Researcher: The target is a tail assembly chaperone. Its site is a mostly helical surface that mixes hydrophobic and charged side chains, and the binder is an antibody Fv.

Target sequence: MILQTANGPKEIKVADLDFTNLMCDLEDHDVDVMGLLDDDTRENMKIFKTIRAIIAVLTGTKDLTKAGKILSEHLKYGGSMDEVMEAFTEAMKTAGFGEEAEEPPKSGGKKTKAATE

Starting design: VH: DVQLQESGPSLVKPSQTLSLTCSVTGDSVSKKFWSWIRKFPGNRLEYMGYVFISGSSSYNPSLKSRISITRDTSKNQYYLDLNSVTTEDTATYYCANGFLEYWGQGTLVTVSA VL: DIVLTQSPATLSVTPGNSVSLSCRASQSDELALHWYQQKSHESPRLLIKFTSILESGIPSRFSGSGSGTDFTLSINSVETEDFGMYFCQQFDFPRTTFGGGTKLEIK

Modelled complex:
């Protein structure tokens, strides 16, 4: 993940945050990663607080105020929320979600309708 | 350079389904979440809903019984279906990324008999 | 839903003067306000994110401030290209809302 900072872009290596540590750390911040896949749970979740918690985990800080400053700095120096969402998507794939839609579907979760032409 | 382009009919009759396509170039529909927004005559903007990175969708409660937002990752497109339209659904419809950072050019859809 | 009330509805200004546009939120629940410009026949353009962060590519004459329920977009030395509609916006997915807009027009 590339975070924009006052001192230029900074690479954050996600490789050492395996999916077990990622899930444990997110639970410590009251973030239910599986809930992002469920419409009802997601409607009750503040997505910006969730993204701040994800940044906290990916950067190795346990301080949500510090994570919020990292996010604000990223946005201030030309970073986008889409970049953060892409990093979250990669973290979810590392945790065993994403491309494997058949094997462990979210329990009773909404399926993507086939798009029409 | 990401581009979003709305396409679909410019005229729809009352009680029909309004169906729009957003074609995305320069980015992957599967890696992000994507939004639909509309602007009524008189400059009122309304957020309609999104399709999420999982492929599931969430909708503004004011539209929940009538709206469907879906995607086709193989075509790199996502879609809006709005059922049972009335003249009050006449608006310019925009697709945008999930965080509303970049928008399509908009398409005017008129609902009239 | 969080209601965003923008004032004034119309603001007439001579180019070169400075203006402030107001957005008031019905609730003070950790809001971060975003500001958009929409010129005639164009799509909305993000100006300010999270109350005060200038979007990349937006001129520095634009600035945002505010906290709680009161938010302000300021334009220092308005240029002729700045005329159009301005909307404030808050995220509460899927109940995200926009303000009613302020029209900035030439005096």
């Amino acid at each position: 993940m590339i975070l924009q900072t006052a001192n230029g872009p900074k690479e954050i290596k996600v490789a050492d945050l395996d999916f077990t540590n990622l899930m444990c750390d997110l639970e410590d911040h009251d973030v239910d990663v599986m809930g992002l896949l469920d419409d009802d749970t997601r409607e009750n979740m503040k997505i910006f607080k969730t993204i701040r918690a994800i940044i906290a985990v990916l950067t190795g800080t346990k301080d949500l105020t510090k994570a919020g400053k990292i996010l604000s700095e990223h946005l201030k120096y030309g970073g986008s929320m889409d970049e953060v969402m892409e990093a979250f998507t990669e973290a979810m794939k590392t945790a065993g979600f994403g491309e494997e839609a058949e094997e462990p579907p979210k329990s009773g979760g909404k399926k993507t309708k086939a798009a029409t032409e | 350079d990401v581009q979003l382009q709305e396409s679909g009919p410019s005229l729809v009759k009352p009680s029909q389904t309004l169906s729009l396509t957003c074609s995305v170039t320069g980015d992957s529909v599967s890696k992000k979440f994507w939004s639909w927004i509309r602007k009524f005559p008189g400059n009122r903007l309304e957020y309609m809903g999104y399709v999420f990175i999982s492929g599931s969708s969430s909708y503004n409660p004011s539209l929940k019984s009538r709206i469907s937002i879906t995607r086709d990752t193989s075509k790199n497109q996502y879609y809006l279906d709005l059922n049972s339209v009335t003249t009050e659904d006449t608006a310019t419809y925009y697709c945008a990324n999930g965080f509303l950072e970049y928008w399509g050019q908009g398409t005017l859809v008129t609902v009239s008999a | 839903d969080i209601v965003l009330t923008q004032s004034p509805a119309t603001l007439s200004v001579t180019p070169g003067n400075s203006v402030s546009l107001s957005c008031r939120a019905s609730q003070s629940d950790e809001l971060a306000l975003h500001w958009y410009q929409q010129k005639s026949h164009e799509s909305p353009r993000l100006l300010i994110k999270f109350t005060s962060i200038l979007e990349s590519g937006i001129p520095s004459r634009f600035s945002g401030s505010g906290s709680g329920t009161d938010f302000t977009l300021s334009i220092n030395s308005v240029e002729t290209e700045d005329f159009g509609m301005y909307f404030c916006q808050q995220f509460d997915f899927p109940r995200t809302t926009f303000g009613g807009g302020t029209k900035l027009e030439i005096k």

Modeller: The structures and outcomes here are all computed predictions about the interface, not measurements. H: and L: mark the binder's heavy and light chains, and unprefixed residues are the target's. Numbering is sequential along each chain rather than following an antibody scheme.

Researcher: H:Ser30, in CDR-H1, has no stable contact with the target. Is H:Ser30→Gly likely to reinforce the interaction?

Modeller: Yes, it is likely reinforced, and this mutant becomes the current lead. Glycine makes no stable contact either. The pose shifts, with H:Phe33 leaving Met85 and H:Ser54 leaving Leu37. Extra backbone freedom may help, but the contacts don't explain the gain.

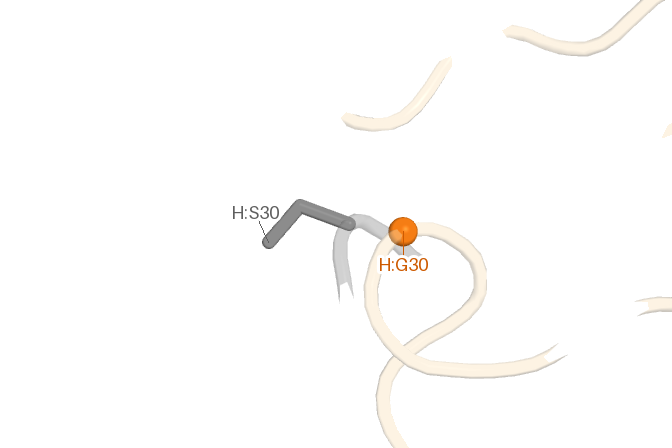
H:Ser30→Gly, with the old residue gray and the new one orange; target residues, blue in close-ups, are too distant to appear. The close-ups each come from a single predicted structure, whose polar contacts are dashed; the description keeps to bonds found in a majority of the models.

Researcher: H:Phe99, in CDR-H3, lies against Ile47, Ile51, Met81, Asp82 and Met85. Is H:Phe99→Trp beneficial, detrimental or neutral?

Modeller: Beneficial, by prediction, so it joins H:Gly30 in the current lead. Tryptophan rests on Ile47, Ile51 and Met81. In the shifted pose, H:Ser58 gains a hydrogen bond to Glu43, while H:Lys64 loses its salt bridge there. The larger ring may suit this hydrophobic patch, though the rearrangement could also contribute.

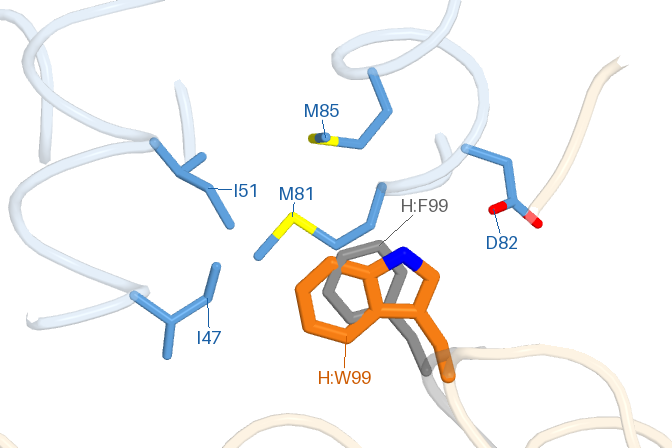
H:Phe99→Trp beside target residues Ile47, Ile51, Met81, Asp82 and Met85.

Researcher: Does H:Trp99→Ser, replacing that ring on Ile47, Ile51 and Met81, improve on the current lead?

Modeller: No, it is predicted to be a large step backward, and no reliable pose emerges. A small polar side chain probably cannot cover the patch as either aromatic does. Tryptophan stays.

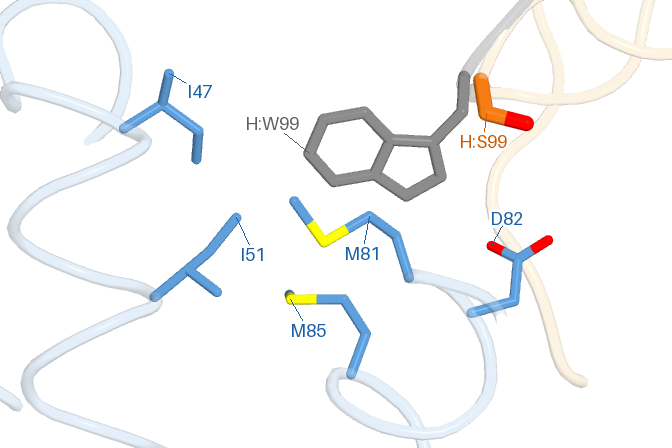
H:Trp99→Ser laid onto the earlier pose, with target residues Ile47, Ile51, Met81, Asp82 and Met85.

Researcher: H:Ser58, in CDR-H2, sits against Glu43 and hydrogen-bonds to it. Is H:Ser58→Asn likely to strengthen binding?

Modeller: No, binding is expected to be much weaker. Asparagine finds no lasting partner, the pose moves, and L:Asp29 no longer rests against Lys46. Although an amide can form hydrogen bonds, it may be too long for this spot.

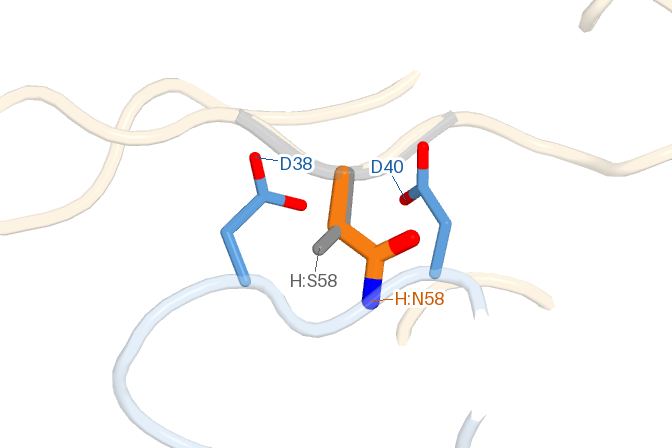
H:Ser58→Asn near target residues Asp38 and Asp40, with the old binder laid onto the new pose.

Researcher: How would you label H:Ser58→Gly, at the same contact with Glu43?

Modeller: Detrimental in the prediction. Glycine holds no target residue, although the altered pose brings L:Ile53 onto Lys76. With both a larger and a smaller replacement faring worse, serine's short hydroxyl seems well matched to Glu43, and it stays.

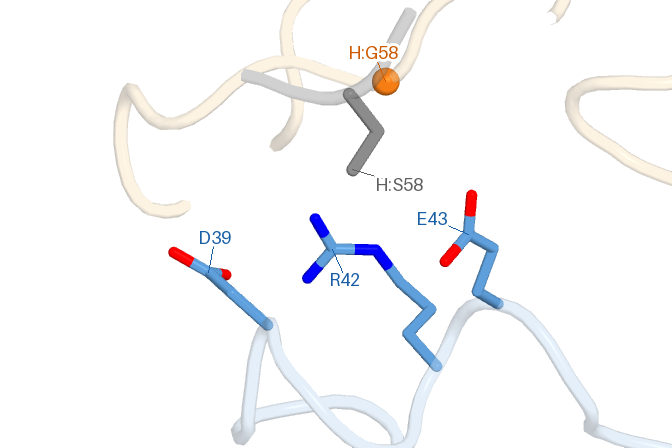
H:Ser58→Gly with target residues Asp39, Arg42 and Glu43.

Researcher: L:Phe93, in CDR-L3, only grazes Glu43. Is L:Phe93→Asp an improvement?

Modeller: No, it is a predicted step backward. Aspartate brushes Glu43, Met45 and Lys46, and the binder shifts so that H:Ser58 loses its hold on Glu43. Placing one carboxylate near another may cause repulsion.

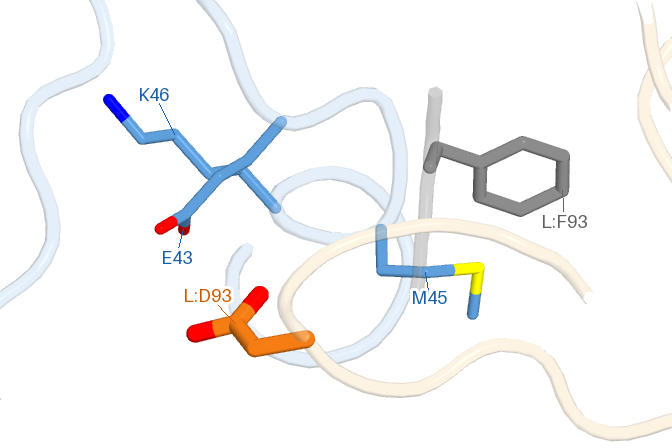
L:Phe93→Asp near target residues Glu43, Met45 and Lys46, with the old binder laid onto the new pose.

Researcher: L:Phe50, in CDR-L2, contacts Phe48, Leu75 and Met81. Is L:Phe50→Val likely to reinforce the interaction?

Modeller: No, the prediction has it undermined. Valine keeps Phe48 and Leu75 but loses Met81, and new contacts from L:Lys49 and L:Ile53 in the adjusted pose don't compensate. Spanning this patch appears to take the ring's reach as well as its hydrophobicity.

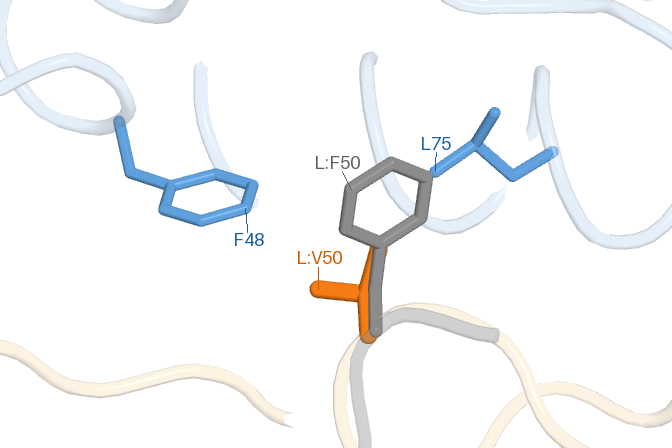
L:Phe50→Val near target residues Phe48 and Leu75, with the old binder laid onto the new pose.

Researcher: L:Asp29, in CDR-L1, lies against Lys46 and forms a salt bridge with it. Is L:Asp29→Val beneficial, detrimental or neutral?

Modeller: Detrimental, as modelled. Valine has no consistent contact, and the changed pose loses both the H:Ser58 bond to Glu43 and the packing of L:Phe91 against Phe48. Removing the negative charge beside Lys46 is the probable cause.

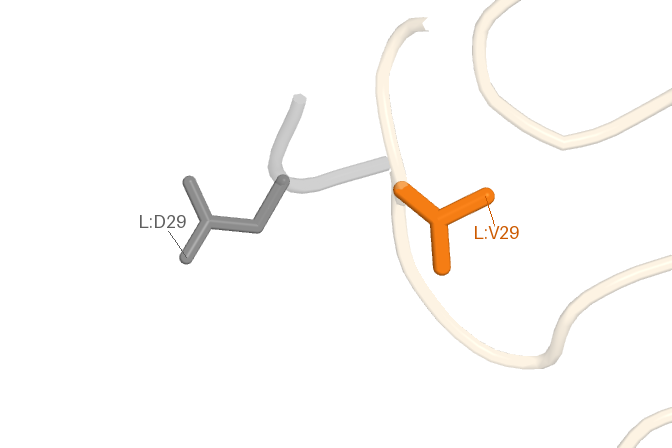
L:Asp29→Val, with the old binder laid onto the new pose and no target residue close enough to draw.

Researcher: L:Asp92, in CDR-L3, has no regular partner on the target. Does L:Asp92→His improve on the current lead?

Modeller: No, the prediction is a step backward. Histidine hydrogen-bonds to the backbone of Glu43, but the pose shifts, costing the packing of H:Ser58 against Glu43 and L:Phe91 against Phe48. Those losses may outweigh the new bond and some added packing by H:Trp99.

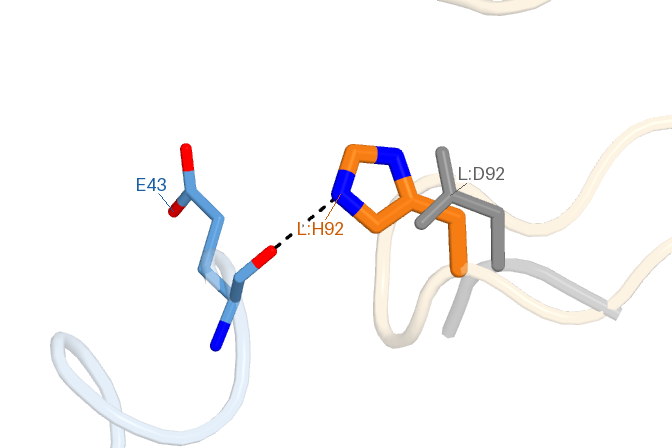
L:Asp92→His with target residue Glu43.

Researcher: H:Phe52, in CDR-H2, rests on Arg42 and Met85. Is H:Phe52→Asp likely to strengthen the interaction?

Modeller: No, it is predicted to weaken it severely, and the binder cannot be placed with confidence. Aspartate could in principle pair with arginine, but this position probably needs a broad nonpolar face against the arginine and methionine side chains.

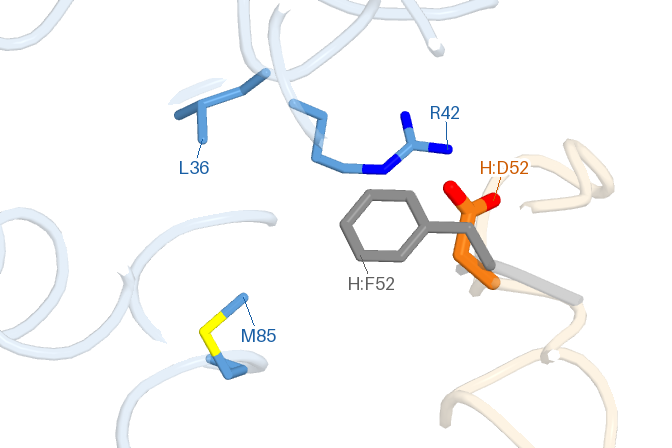
H:Phe52→Asp laid onto the earlier pose, with target residues Leu36, Arg42 and Met85.

Researcher: H:Ser54, also in CDR-H2, just brushes Glu99. Which label fits H:Ser54→Thr?

Modeller: Beneficial, by prediction, so the current lead now carries it alongside H:Gly30 and H:Trp99. Threonine lightly touches Leu37 and Glu100, and the pose holds, though H:Trp99 loses Ile51. The added methyl may suit Leu37, but such faint contacts don't establish a reason.

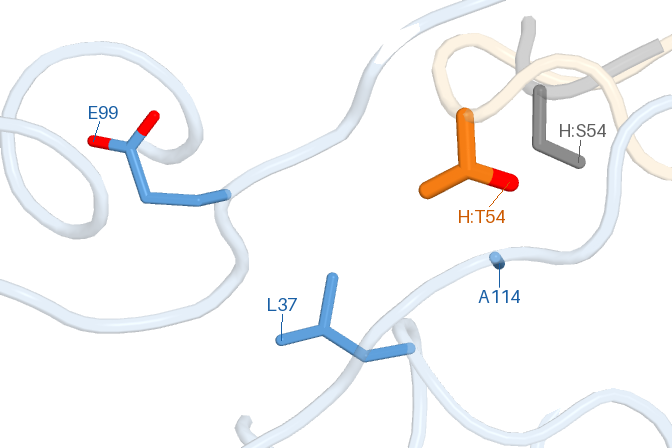
H:Ser54→Thr with target residues Leu37, Glu99 and Ala114.

Researcher: L:Phe91, in CDR-L3, leans on Phe48. Is L:Phe91→Leu an improvement?

Modeller: No, it is a large predicted setback. Leucine hardly reaches Phe48, the binder shifts, and H:Ser58 loses Glu43. Since leucine is also hydrophobic, the ring's size or its aromatic pairing is probably what matters.

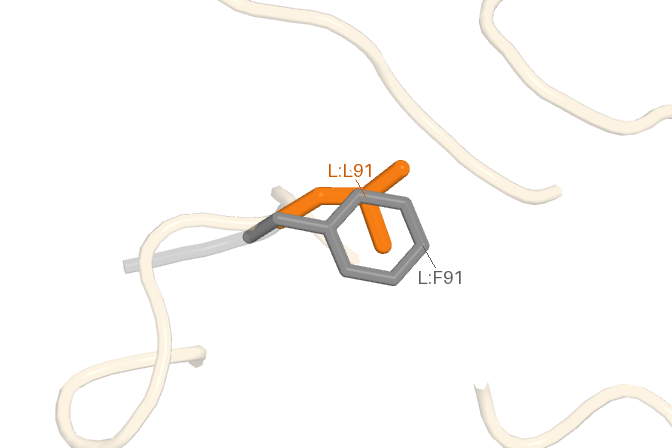
L:Phe91→Leu, with the old binder laid onto the new pose and no target residue near enough to show.

Researcher: L:Asp29 still forms its salt bridge with Lys46. Is L:Asp29→Glu likely to reinforce binding?

Modeller: No, predicted binding is left about as it is, and aspartate stays. Glutamate only skims Lys46, without the bridge. That suggests a nearby negative charge matters more than the exact pairing.

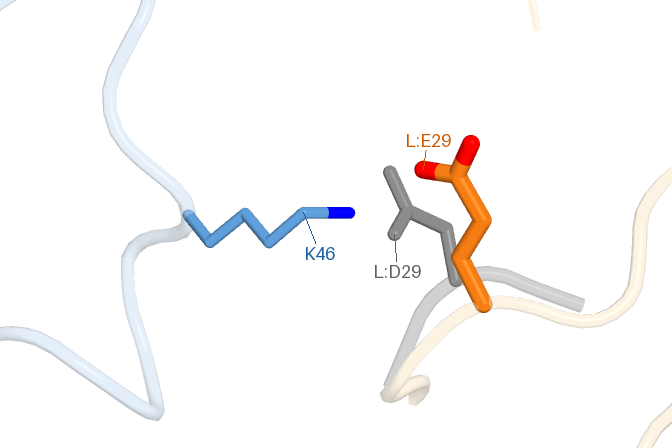
L:Asp29→Glu with target residue Lys46.

Researcher: At that same Lys46 contact, how would you label L:Asp29→Val now that the current lead has H:Thr54?

Modeller: Strongly detrimental in the prediction. Valine again engages nothing consistently. The pose moves, breaking the L:Glu30 salt bridge to Arg52 and the H:Ser58 bond to Glu43. Valine fares worse in both backgrounds while glutamate is tolerated, which supports a role for charge.

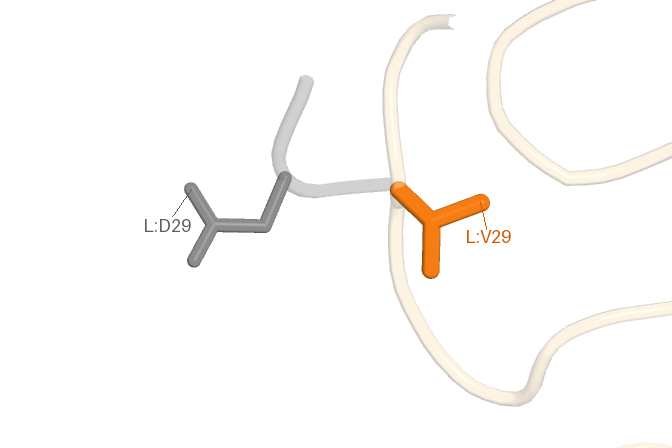
L:Asp29→Val, with the old binder overlaid on the new pose and no target residue within drawing range.

Researcher: L:Ile53, in CDR-L2, sits against Leu75 and Lys76. Does L:Ile53→Asn improve on the current lead?

Modeller: No, it is modelled as a large step backward. Asparagine only grazes Ser72 and Lys76, and H:Ser58 loses its bonds to Arg42 and Glu43. A polar amide is presumably a poor match for leucine and the hydrocarbon stretch of lysine.

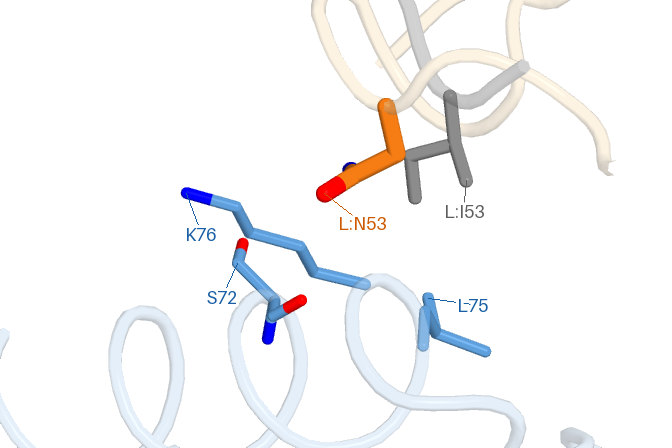
L:Ile53→Asn with target residues Ser72, Leu75 and Lys76.

Researcher: L:Thr51, in the same loop, makes no sustained target contact. Is L:Thr51→Ile likely to reinforce the interaction?

Modeller: No, it is expected to undermine it. Isoleucine makes no sustained contact either. H:Trp99 gains packing, but L:Ala32 and L:Phe91 lose Phe48, and L:Asp29 stops resting on Lys46. The effect looks indirect, perhaps from extra bulk disturbing neighbouring loops.

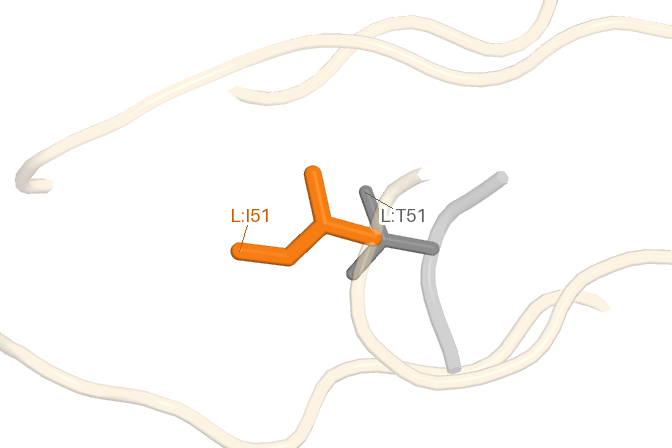
L:Thr51→Ile, with no target residue close enough to draw.

Researcher: H:Tyr50, in CDR-H2, lies against Arg42 and hydrogen-bonds to it. Is H:Tyr50→Trp beneficial, detrimental or neutral?

Modeller: Highly detrimental, by prediction. Tryptophan keeps no stable contact, and in the shifted pose H:Ser58 loses Arg42 and Glu43. The bulkier ring lacks tyrosine's hydroxyl and probably disrupts this polar network.

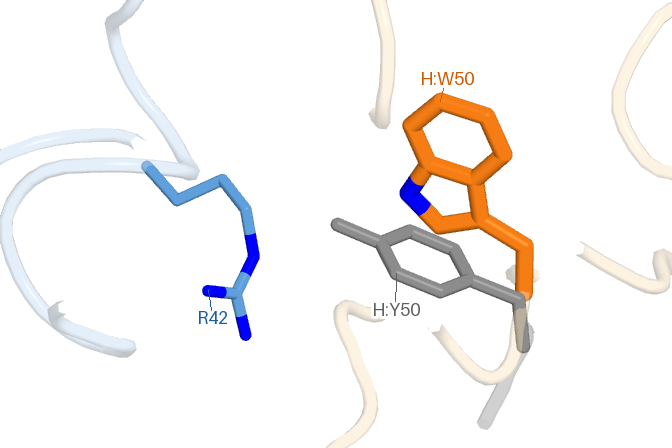
H:Tyr50→Trp with target residue Arg42.

Researcher: Which design comes out best overall?

Modeller: The one carrying H:Ser30→Gly/H:Ser54→Thr/H:Phe99→Trp, with the light chain unchanged. It is predicted to bind far better than the start, and its interface is modelled with confidence.

Its sequence: VH: DVQLQESGPSLVKPSQTLSLTCSVTGDSVGKKFWSWIRKFPGNRLEYMGYVFITGSSSYNPSLKSRISITRDTSKNQYYLDLNSVTTEDTATYYCANGWLEYWGQGTLVTVSA VL: DIVLTQSPATLSVTPGNSVSLSCRASQSDELALHWYQQKSHESPRLLIKFTSILESGIPSRFSGSGSGTDFTLSINSVETEDFGMYFCQQFDFPRTTFGGGTKLEIK

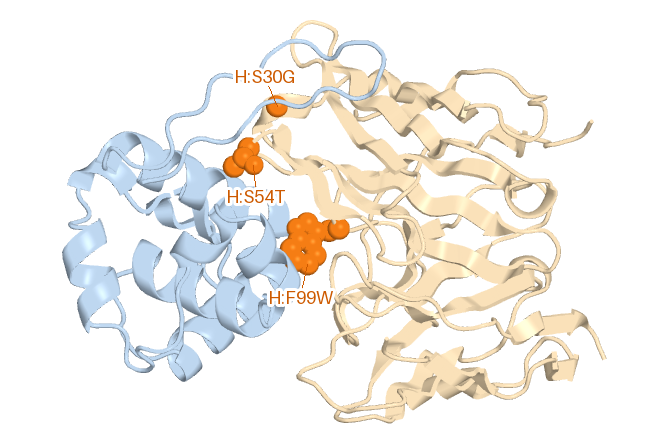
The whole final complex, with the target pale blue, the binder pale orange and the side chains that differ from the start as orange spheres.

Researcher: What does this target want from a binder?

Modeller: The predictions favor aromatic rings on its hydrophobic surface: H:Trp99 on Met81, H:Phe52 on Leu36, Met85 and the side chain of Arg42, L:Phe91 on Phe48, and L:Phe50 across Phe48, Leu75 and Met81. Beside them, nonpolar L:Ile53 covers Leu75 and Lys76.

At the charged residues, they favor the hydroxyls of H:Tyr50 and H:Ser58 around Arg42 and Glu43, and an acidic side chain, L:Asp29 or L:Glu29, near Lys46. H:Gly30 and H:Thr54 are also favored, for less certain reasons.

They argue against shrinking those rings, making the hydrophobic contacts polar, replacing the hydroxyl pair, removing the charge near Lys46, or putting an acid in place of L:Phe93. Even L:Thr51 and L:Asp92, which have no stable target contact, call for caution, since the mutants at both lose packing against Phe48.